# Reading a mixed surface: a minibinder against a DUF551 domain

How does a small protein hold a surface that is greasy in one place and strongly acidic in the next? That is the problem posed by the DUF551 domain-containing protein from Streptomyces. Its site offers nonpolar helix residues such as Leu34, Val37, Met38 and Val41, and aromatic ones such as Phe102 and Trp107. Scattered among them are the acids Asp48, Asp71, Asp103 and Glu106. Nonpolar side chains need nonpolar partners, while a charge buried without a partner is costly. A binder therefore has to match its chemistry to each patch.

Target sequence: MDTEAKSYPLPDGRDIGEAVDSALKASHAADLRLGRVMAVVTAAAVRDVLTDCDHDAPFDAEWVEVTETGDGSLFATGWYWSASGERTAFEDVIGDPANKVFDINEWTPHLDETNREVWQPISERLPDDSDGRAMWRINLAAAAALPLA

The binder is a 68-residue minibinder whose helix 1 and helix 2 supply the contacts discussed here. The model does not place the starting design on the target with any confidence.

Starting design: MSLRDKEEEFFKEFKEVNKKYLPEYSKKYAENPGASILEILYDATKEISKEFKKRYEEMVKEYKKENK

The two are predicted to dock like this:
Amino acid sequence: MDTEAKSYPLPDGRDIGEAVDSALKASHAADLRLGRVMAVVTAAAVRDVLTDCDHDAPFDAEWVEVTETGDGSLFATGWYWSASGERTAFEDVIGDPANKVFDINEWTPHLDETNREVWQPISERLPDDSDGRAMWRINLAAAAALPLA
Amino acid sequence: MSLRDKEEEFFKEFKEVNKKYLPEYSKKYAENPGASILEILYDATKEISKEFKKRYEEMVKEYKKENK
Repeated sequence: MDTEAKSYPLPDGRDIGEAVDSALKASHAADLRLGRVMAVVTAAAVRDVLTDCDHDAPFDAEWVEVTETGDGSLFATGWYWSASGERTAFEDVIGDPANKVFDINEWTPHLDETNREVWQPISERLPDDSDGRAMWRINLAAAAALPLA
Repeated sequence: MSLRDKEEEFFKEFKEVNKKYLPEYSKKYAENPGASILEILYDATKEISKEFKKRYEEMVKEYKKENK
């Protein structure tokens, strides 16, 4: 039964398999937690953009519009939707005609393929953009309600 | 290269840089779980966000000048 000497001992293959499975599950859970945190951060960023960081000011945004980039990250398009369904440009509210989604796009790319199962269920699919990329709108109240832990 | 393509490359870089501060955010959140998420993230990222915002504005301005 003894075939050849080995240079170093190895754990049982069953123990190795269990360790691989456990490590992959932990990695996936961390991806999902980051997705939940960044969805909440996105909702906070939209509020702060629209209210000039006045946390007590009312604002009327129900959805933020995003597109999937070539690498699967989300990129805010510069539009949002009111509770009445009106599609509105952030530029029209914040007064600067330059492309004003930096404060949102610093966070939305953290929503990506690794955490799609977090952001997709709180989103609605929109018609593809002119380049054929998937477009979505994310429900801001649902994002804000996601658990941080 | 379109403005959209340039913006996507820019925010891809910014995403990777922001990841350097995510461990600091996680640490501060664990120490004060009742704190506002945005206040904690702002403290952790404010200097890098200012630098990147300046770079973003310059990129957009240069693109518009080149593509008039």

Structures and outcomes alike are computed, not measured: each effect described here rests on how a structure prediction model scores the interface. Whether any of these designs really binds is unknown. Each step changes the current lead, which is the best design so far, and a mutation is carried forward only if the result is predicted to bind more tightly.

## 1. L22D

Position 22 lies on helix 1 of the binder. What happens if its leucine, a nonpolar side chain, becomes a negatively charged aspartate?

With L22D the design is predicted to bind more weakly, so the starting design remains the current lead. Neither Leu22 nor Asp22 belongs to a confidently placed complex, so there are no reliable contacts to compare. The result alone cannot say what Asp22 would meet on the target.

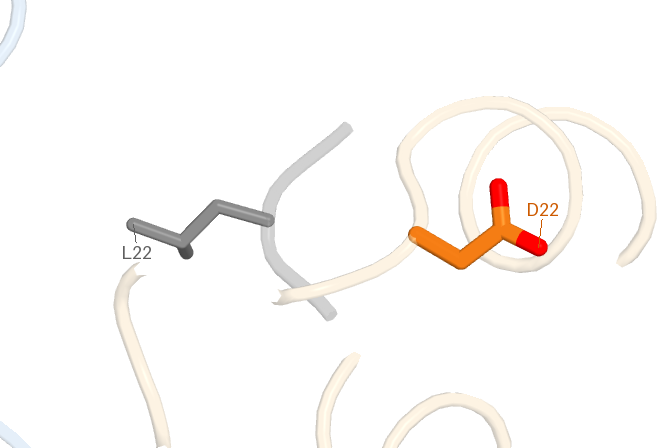
Close-up of L22D, with the old binder laid onto the new pose, the old side chain in gray and the new one in orange; no target residue is close enough to be drawn. Each close-up shows one of several predicted models, with close polar atoms joined by dashes; the discussion ignores those that don't recur across predictions.

## 2. K12L

Earlier on helix 1 sits Lys12. Does swapping this long, positively charged side chain for a nonpolar leucine change the prediction?

K12L is predicted to bind about as tightly as the current lead, and it is not carried forward. Once more the model gives no trustworthy placement before or after the change. The contacts therefore cannot explain the result, and it says little about what position 12 does in a well-placed complex.

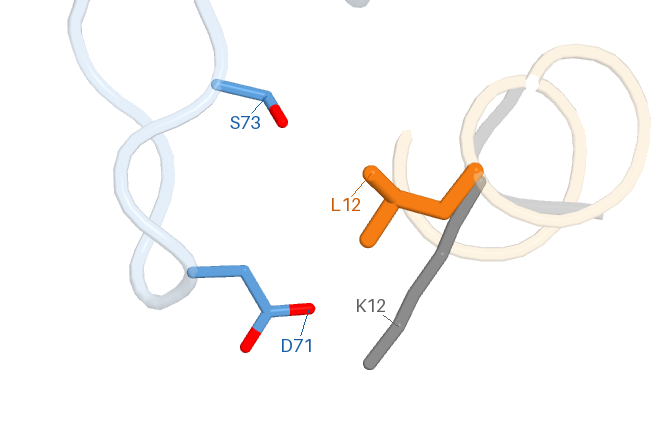
Close-up of K12L, with the target's Asp71 and Ser73 drawn.

## 3. L22F

Back at position 22, the leucine now becomes phenylalanine. Both side chains are nonpolar, but phenylalanine is larger and aromatic. Does that matter?

This design is predicted to bind more tightly than the start, and L22F gives the new current lead. The complex now has a confident placement, in which Phe22 rests against the target's Leu34, Met38 and His110. Leu22 had no dependable contacts to set beside these. A likely reason for the gain is that the larger ring covers more of this mostly nonpolar patch.

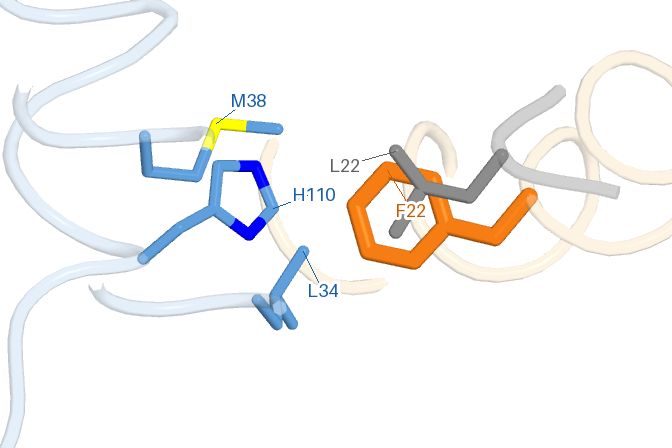
Close-up of L22F, with the target's Leu34, Met38 and His110 drawn.

## 4. K53R

Lys53 is on helix 2. Arginine carries the same positive charge in a broader head group. Is K53R a neutral exchange?

The prediction favors arginine: the design is expected to bind more tightly and becomes the current lead. Lys53 packs against the target's Asn99 and Phe102 and forms a salt bridge with Asp103. Arg53 keeps Phe102 and the salt bridge but gives up Asn99, and elsewhere the binder's Arg4 loses its packing on the target's Arg133. The listed contacts shrink, if anything, so they do not explain the improvement. They show only that the favorable charge pairing survives.

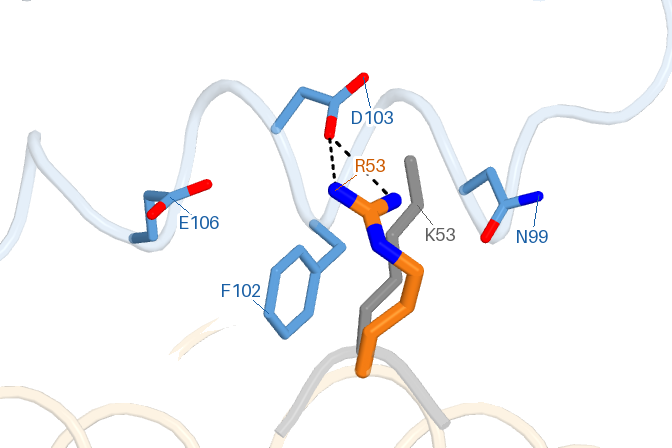
Close-up of K53R, with the target's Asn99, Phe102, Asp103 and Glu106 drawn.

## 5. L41I/E57G

Two helix 2 positions change together. L41I moves a branch point within a nonpolar side chain, and E57G removes a charged side chain altogether. How does the pair fare?

Together they are predicted to bind more weakly, and the current lead stands. Leu41 packs on the target's Val41 and Trp107, whereas Ile41 keeps only Trp107. Glu57 merely grazes the target's Asn99, and Gly57 has no steady contact. Nearby, the binder's Ile37 loses the target's Leu148 and Leu38 loses Ala44. New hydrogen bonds appear from Ser2 to Asp131 and from Asn18 to His110, while Glu8 comes close to the like-charged Asp71. Lost nonpolar contact may drive the decline, but this step cannot divide the blame between the two mutations.

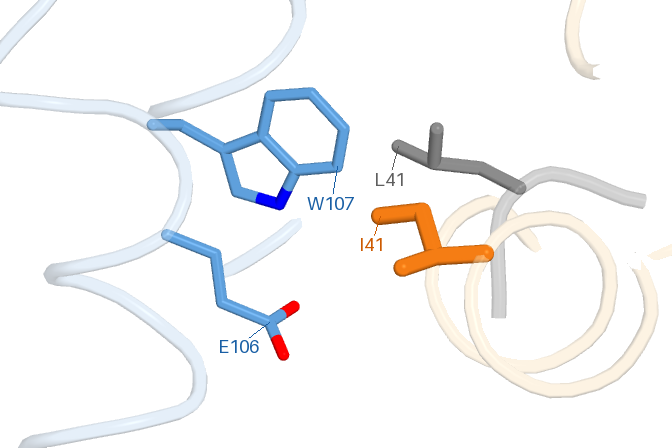
Close-up of L41I, with the old binder laid onto the new pose and the target's Glu106 and Trp107 drawn.

## 6. Y25F/Y42K

Two tyrosines change here. Y25F, on helix 1, removes a hydroxyl group, while Y42K, on helix 2, trades an aromatic ring for a positive charge. What is the combined effect?

The pair is predicted to bind far more tightly, and both mutations enter the current lead. Tyr25 has no steady partner, and Phe25 makes slight contact with the target's Val37. Tyr42 packs on the target's Trp107, whereas Lys42 forms a salt bridge with Asp48. Elsewhere, the binder's Leu38 gains packing on Trp107 and Arg4 on Arg133. The opposite charges of Lys42 and Asp48 offer a plausible reason, though this step does not separate the two mutations.

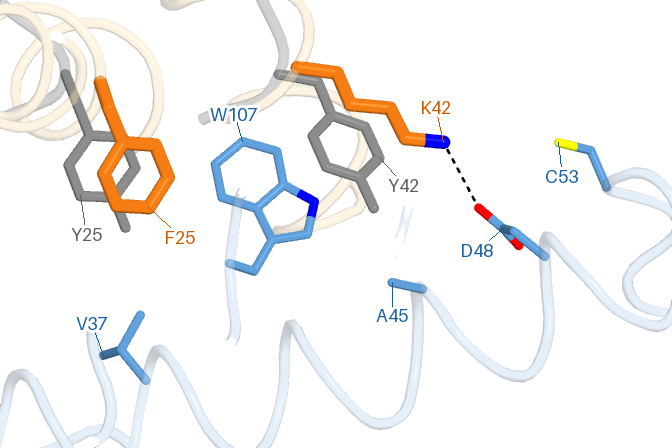
Close-up of Y42K and Y25F, with the target's Val37, Ala45, Asp48, Cys53 and Trp107 drawn.

## 7. F25Y/I37F

F25Y puts the hydroxyl back at position 25, and I37F places a larger aromatic side chain on helix 2. Does the combination help?

It is predicted to bind more weakly, so neither mutation is kept. Phe25 loses its light touch on the target's Val37 when it becomes tyrosine. Ile37 packs on the target's Leu148, but Phe37 finds no steady partner, and the binder's Leu38 also loses Trp107. Arg4 gains packing on Asp131, and the side chain of Asn18 gains a hydrogen bond to the backbone of Glu106. The overall loss of nonpolar contact is a reasonable explanation, but the share owed to each mutation stays unknown.

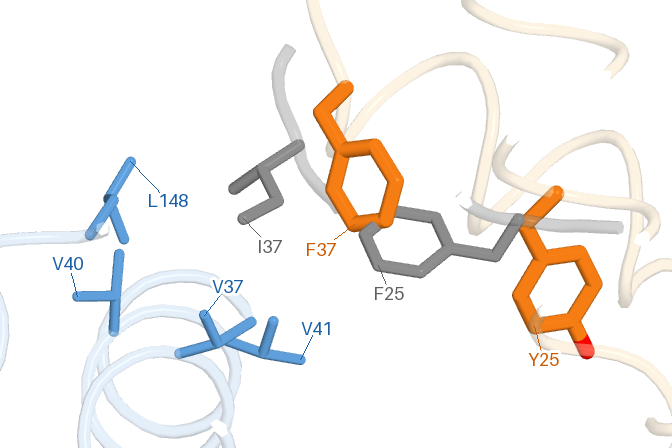
Close-up of I37F and F25Y, with the target's Val37, Val40, Val41 and Leu148 drawn.

## 8. R4Q/L38D

R4Q neutralizes a positive charge near the start of helix 1. L38D puts a negative charge in place of a nonpolar side chain on helix 2. Can the interface absorb both?

The double mutant is predicted to bind more weakly and is set aside. Arg4 forms salt bridges with the target's Asp129 and Asp131 and packs on Arg133, despite the like charge there. Gln4 retains only the packing on Arg133. Leu38 packs on the target's Ala44, Ala45 and Trp107, while Asp38 keeps Ala44 alone and lies close to the like-charged Asp48. Both changes look unfavorable on charge grounds, but they are tested only as a pair.

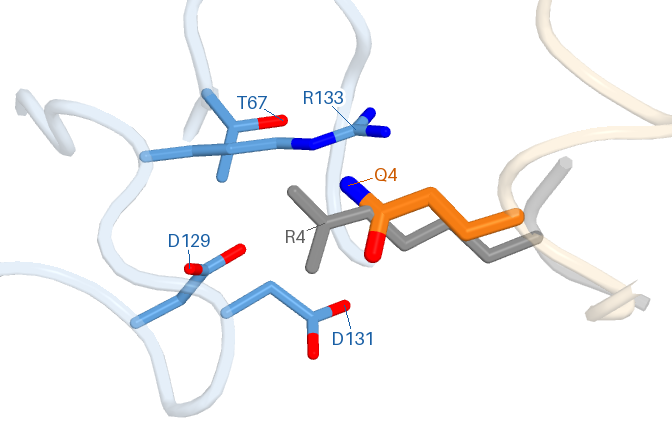
Close-up of R4Q, with the target's Thr67, Asp129, Asp131 and Arg133 drawn.

## 9. Y56D

Tyr56 sits toward the end of the helix 2 contact face. What does a small, negatively charged aspartate do in its place?

Y56D is predicted to bind far more weakly, and the current lead is unchanged. Tyr56 packs on the target's Ala98 and Phe102, but Asp56 reaches only Phe102. A new hydrogen bond from the binder's Asn18 to the target's His110 does not make up for the change. The probable reason is that a charged side chain is a poor substitute for an aromatic one beside these nonpolar residues.

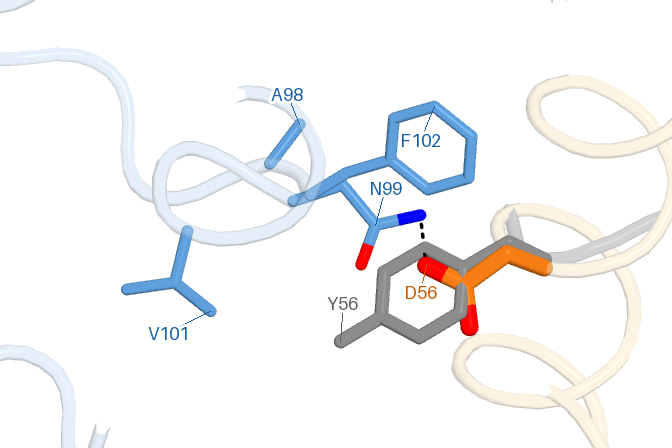
Close-up of Y56D, with the target's Ala98, Asn99, Val101 and Phe102 drawn.

## 10. L41S

Position 41 returns, this time alone. Serine is smaller than leucine and polar. Can it serve here?

The prediction is far weaker binding, and L41S is dropped. Leu41 packs on the target's Met38, Val41 and Trp107. Ser41 has none of that packing and instead forms a hydrogen bond with Glu106. Other contacts shift too: Arg4 loses its salt bridge with Asp131, Phe22 loses Leu34 and Ile37 loses Leu148. Ser2 gains a hydrogen bond to Asp131, while the side chains of Glu8 and Asn18 gain hydrogen bonds to the backbones of Gly70 and Glu106. The new polar contacts seemingly cannot replace the missing nonpolar bulk.

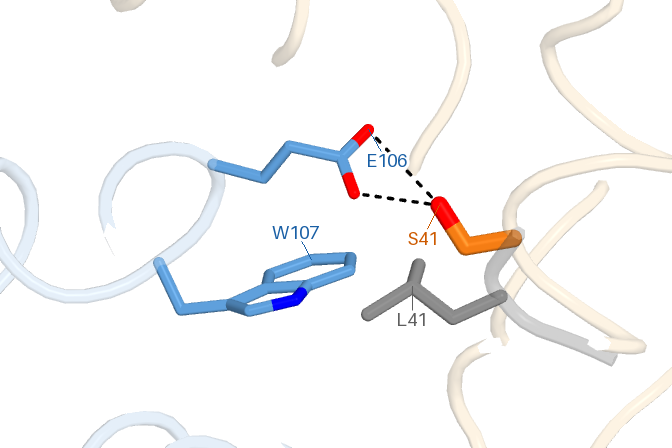
Close-up of L41S, with the old binder laid onto the new pose and the target's Glu106 and Trp107 drawn.

## 11. F14Y

Phe14 is in the middle stretch of helix 1. F14Y keeps the ring and adds a hydroxyl. Is the extra polar group welcome?

It appears to be: the design is predicted to bind more tightly, and F14Y joins the current lead. Phe14 packs on the target's Phe102 and Glu106. Tyr14 keeps both contacts and adds a hydrogen bond to Glu106. The binder's Asn18 also gains side-chain hydrogen bonds, to His110 and to the backbone of Glu106. A ring that still packs while its hydroxyl meets a polar partner is a sensible reason for the gain.

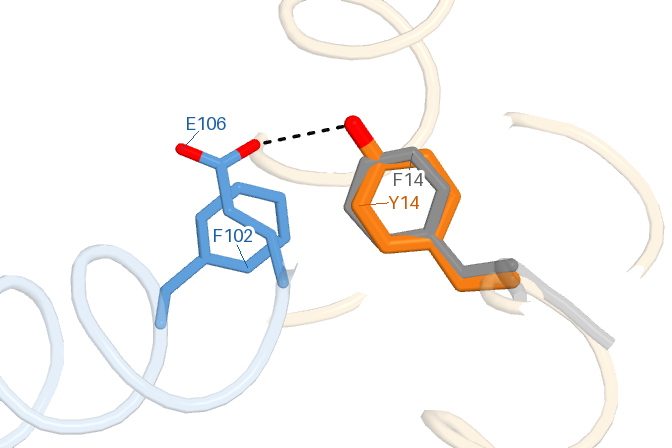
Close-up of F14Y, with the target's Phe102 and Glu106 drawn.

## 12. L41I

Now L41I is tried without a companion. Does a nonpolar side chain of the same size but different shape change the outcome?

L41I is predicted to bind about as tightly as the current lead, which keeps its leucine. Leu41 packs on the target's Val41 and Trp107, and Ile41 touches both as well as Met38. The side chain of Asn18 loses its hydrogen bond to the backbone of Glu106. Preserved nonpolar character probably accounts for the small effect. The result also hints that L41I was not the main problem in its earlier pairing with E57G, although the rest of the design has changed since then.

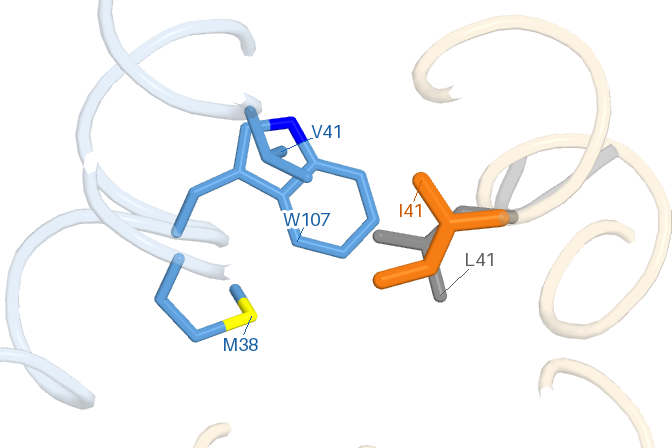
Close-up of L41I, with the target's Met38, Val41 and Trp107 drawn.

## 13. E7Q

Glu7 is near the start of helix 1. Glutamine has nearly the same shape but no charge. Does removing the charge register?

E7Q is predicted to bind more tightly and becomes part of the current lead. Both Glu7 and Gln7 pack on the target's Phe75, so the direct contact is unchanged. The one listed gain is distant, with the binder's Thr45 now packing on Trp107. A neutral side chain may sit more comfortably against a nonpolar ring than a charged one, but the contacts do not settle the matter.

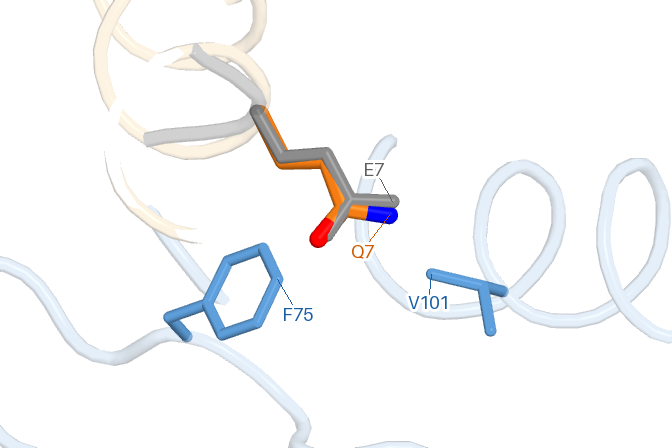
Close-up of E7Q, with the target's Phe75 and Val101 drawn.

## 14. K42Y

K42Y restores the original tyrosine at position 42 while leaving everything else in the current lead alone. What does that isolate?

The design is predicted to bind far more weakly, and lysine stays. Lys42 forms a salt bridge with the target's Asp48, whereas Tyr42 has no steady contact. On helix 1, Glu8 loses Phe75, Lys12 loses Asp71 and Lys15 loses its hydrogen bond to Ser73. The missing charge pair is the likeliest cause. This step also suggests that Y42K supplied much of the gain when it arrived alongside Y25F.

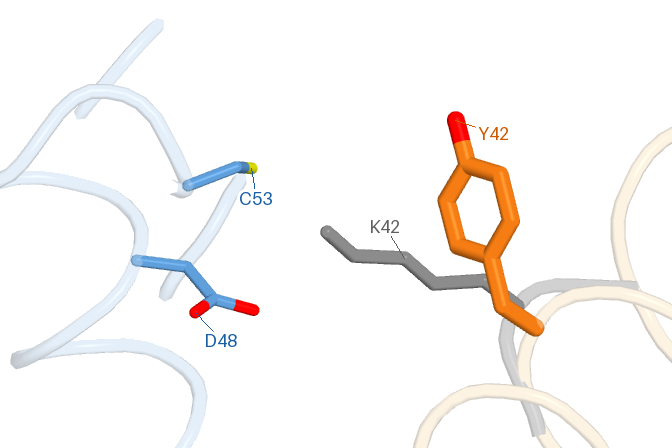
Close-up of K42Y, with the target's Asp48 and Cys53 drawn.

## 15. Y56E

Glutamate is longer than aspartate but has the same charge. Does the extra reach make an acid acceptable at position 56?

Y56E is predicted to bind far more weakly, and Tyr56 is retained. Tyr56 packs on the target's Ala98 and Phe102, while Glu56 holds only Phe102, the same pattern seen with aspartate. Asn18 also loses its hydrogen bond to the backbone of Glu106, and Thr45 loses Trp107. Since acids of two lengths fare badly, the loss of the aromatic side chain and the added charge seem to matter more than reach.

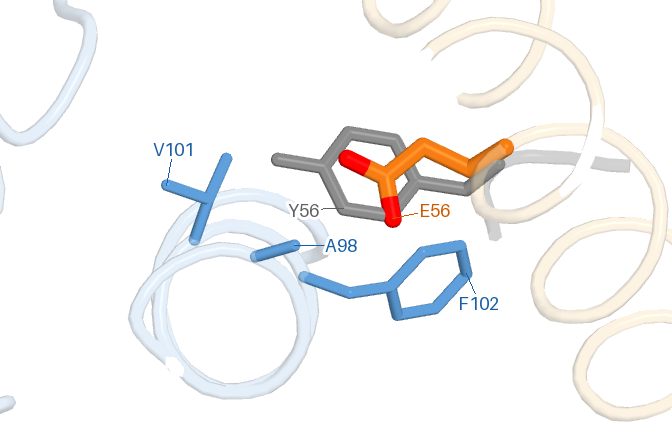
Close-up of Y56E, with the target's Ala98, Val101 and Phe102 drawn.

## 16. K19R

Lys19, on helix 1, becomes arginine, again with its positive charge intact. Does the broader head group pay off here?

K19R is predicted to bind about as tightly as the current lead and is not adopted. Lys19 packs on the target's His110. Arg19 keeps that contact and adds a hydrogen bond to His110 and a salt bridge with Asp112. Meanwhile, Asn18 loses its hydrogen bond to the backbone of Glu106, and Thr45 loses Trp107. These gains and losses may offset one another.

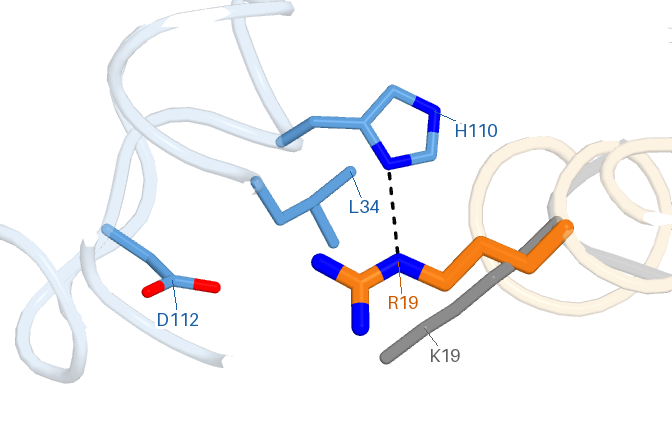
Close-up of K19R, with the target's Leu34, His110 and Asp112 drawn.

## 17. N18L

Asn18 is a polar helix 1 residue. N18L gives it a nonpolar side chain of similar size. Is polarity essential here?

Apparently not, since N18L is predicted to bind about as tightly as the current lead, which nonetheless keeps asparagine. Asn18 makes hydrogen bonds to His110 and to the backbone of Glu106. Leu18 loses both and packs on Glu106, as does the binder's Phe11. Glu8 loses Phe75, Lys12 loses Asp71 and Lys15 loses its hydrogen bond to Ser73. The contacts alone do not explain why so many changes leave the prediction level.

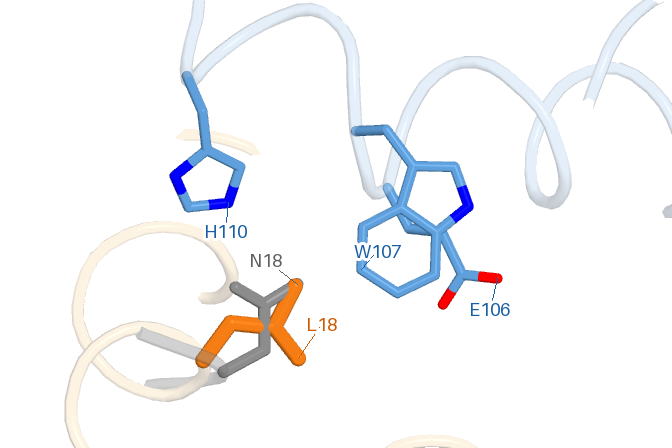
Close-up of N18L, with the target's Glu106, Trp107 and His110 drawn.

## 18. E57K

At position 57 on helix 2, E57K reverses the charge. Does the sign matter?

E57K is predicted to bind about as tightly as the current lead, and the glutamate remains. Glu57 makes a hydrogen bond to the target's Asn99, while Lys57 only brushes against it. Asn99 is uncharged, which may be why neither sign is clearly preferred.

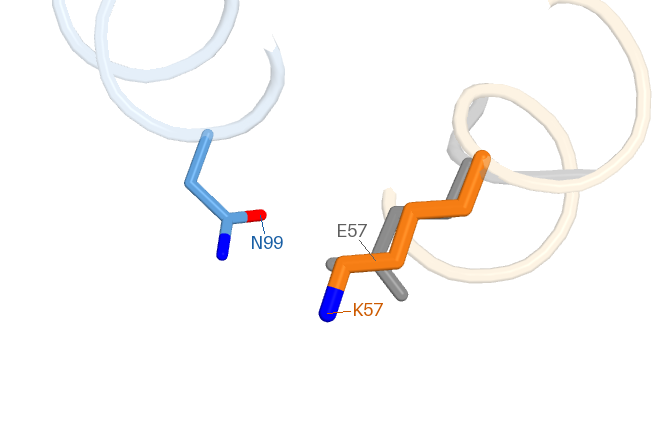
Close-up of E57K, with the target's Asn99 drawn.

## 19. F22Y

Finally, position 22 keeps its ring but gains a hydroxyl. Does F22Y repeat the benefit of F14Y?

It does not: F22Y is predicted to bind far more weakly, and Phe22 stays. Phe22 packs on the target's Leu34, Met38 and His110. Tyr22 keeps Met38 and His110 and adds a hydrogen bond to His110, but loses Leu34. Lys15 also loses its hydrogen bond to Ser73, and Asn18 loses those to His110 and the backbone of Glu106. A polar hydroxyl probably suits this largely nonpolar patch poorly.

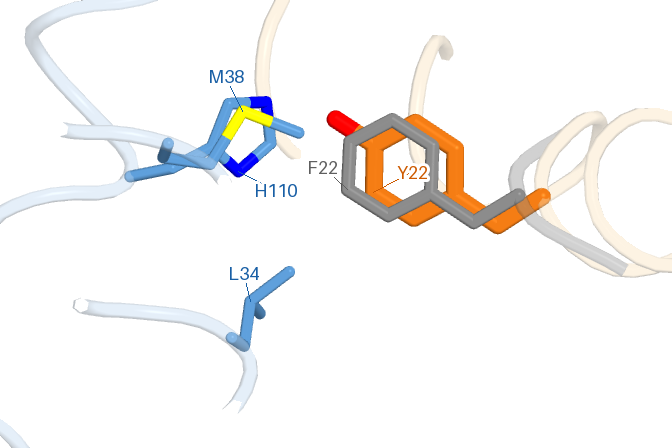
Close-up of F22Y, with the target's Leu34, Met38 and His110 drawn.

## The best design

The overall best is the lead established by E7Q. It combines E7Q, F14Y, L22F, Y25F, Y42K and K53R, and is predicted to bind far more tightly than the start, with a confidently modelled interface.

Final design: MSLRDKQEEFFKEYKEVNKKYFPEFSKKYAENPGASILEILKDATKEISKEFRKRYEEMVKEYKKENK

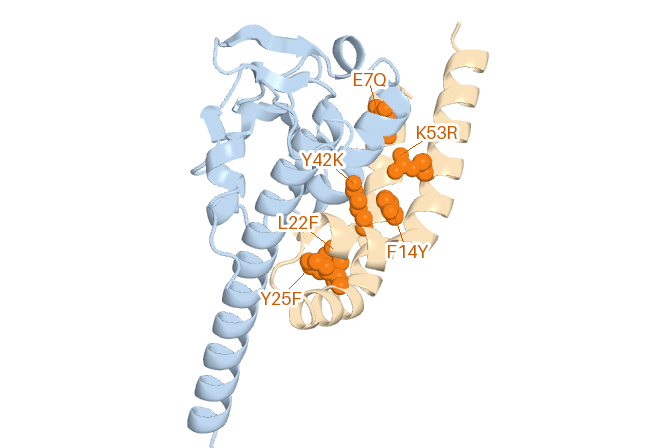
The whole final complex, with the target in pale blue, the binder in pale orange and the side chains that differ from the start as orange spheres.

## What this target wants from a binder

The predictions favor a nonpolar core with well-placed charges around it. Position 22 wants phenylalanine against the target's Leu34, Met38 and His110: leucine does less well, tyrosine much less well, and aspartate already looks poor in the starting design. Position 41 wants a nonpolar side chain near Val41 and Trp107. Leucine and isoleucine are nearly interchangeable when tested alone, but serine is not. Position 56 wants tyrosine beside Ala98 and Phe102, and both acids tested there are strongly disfavored.

Polar groups help where a partner waits. Position 42 favors lysine facing Asp48, position 14 favors tyrosine facing Glu106, and position 53 favors arginine over lysine near Asp103, though the contacts do not explain that last preference. At position 7, neutral glutamine is preferred to glutamate beside Phe75.

Some lessons stay tentative. Keeping Arg4 near Asp129, Leu38 near Trp107, Ile37 near Leu148 and Phe25 near Val37 looks prudent, but the mutations at these positions were tested only in pairs. Positions 18, 19 and 57 tolerate the single mutations tried in the later leads, even when contacts change. Above all, the predictions advise against putting acids or small polar side chains into the nonpolar patches, and against assuming that a new hydrogen bond will repay lost packing.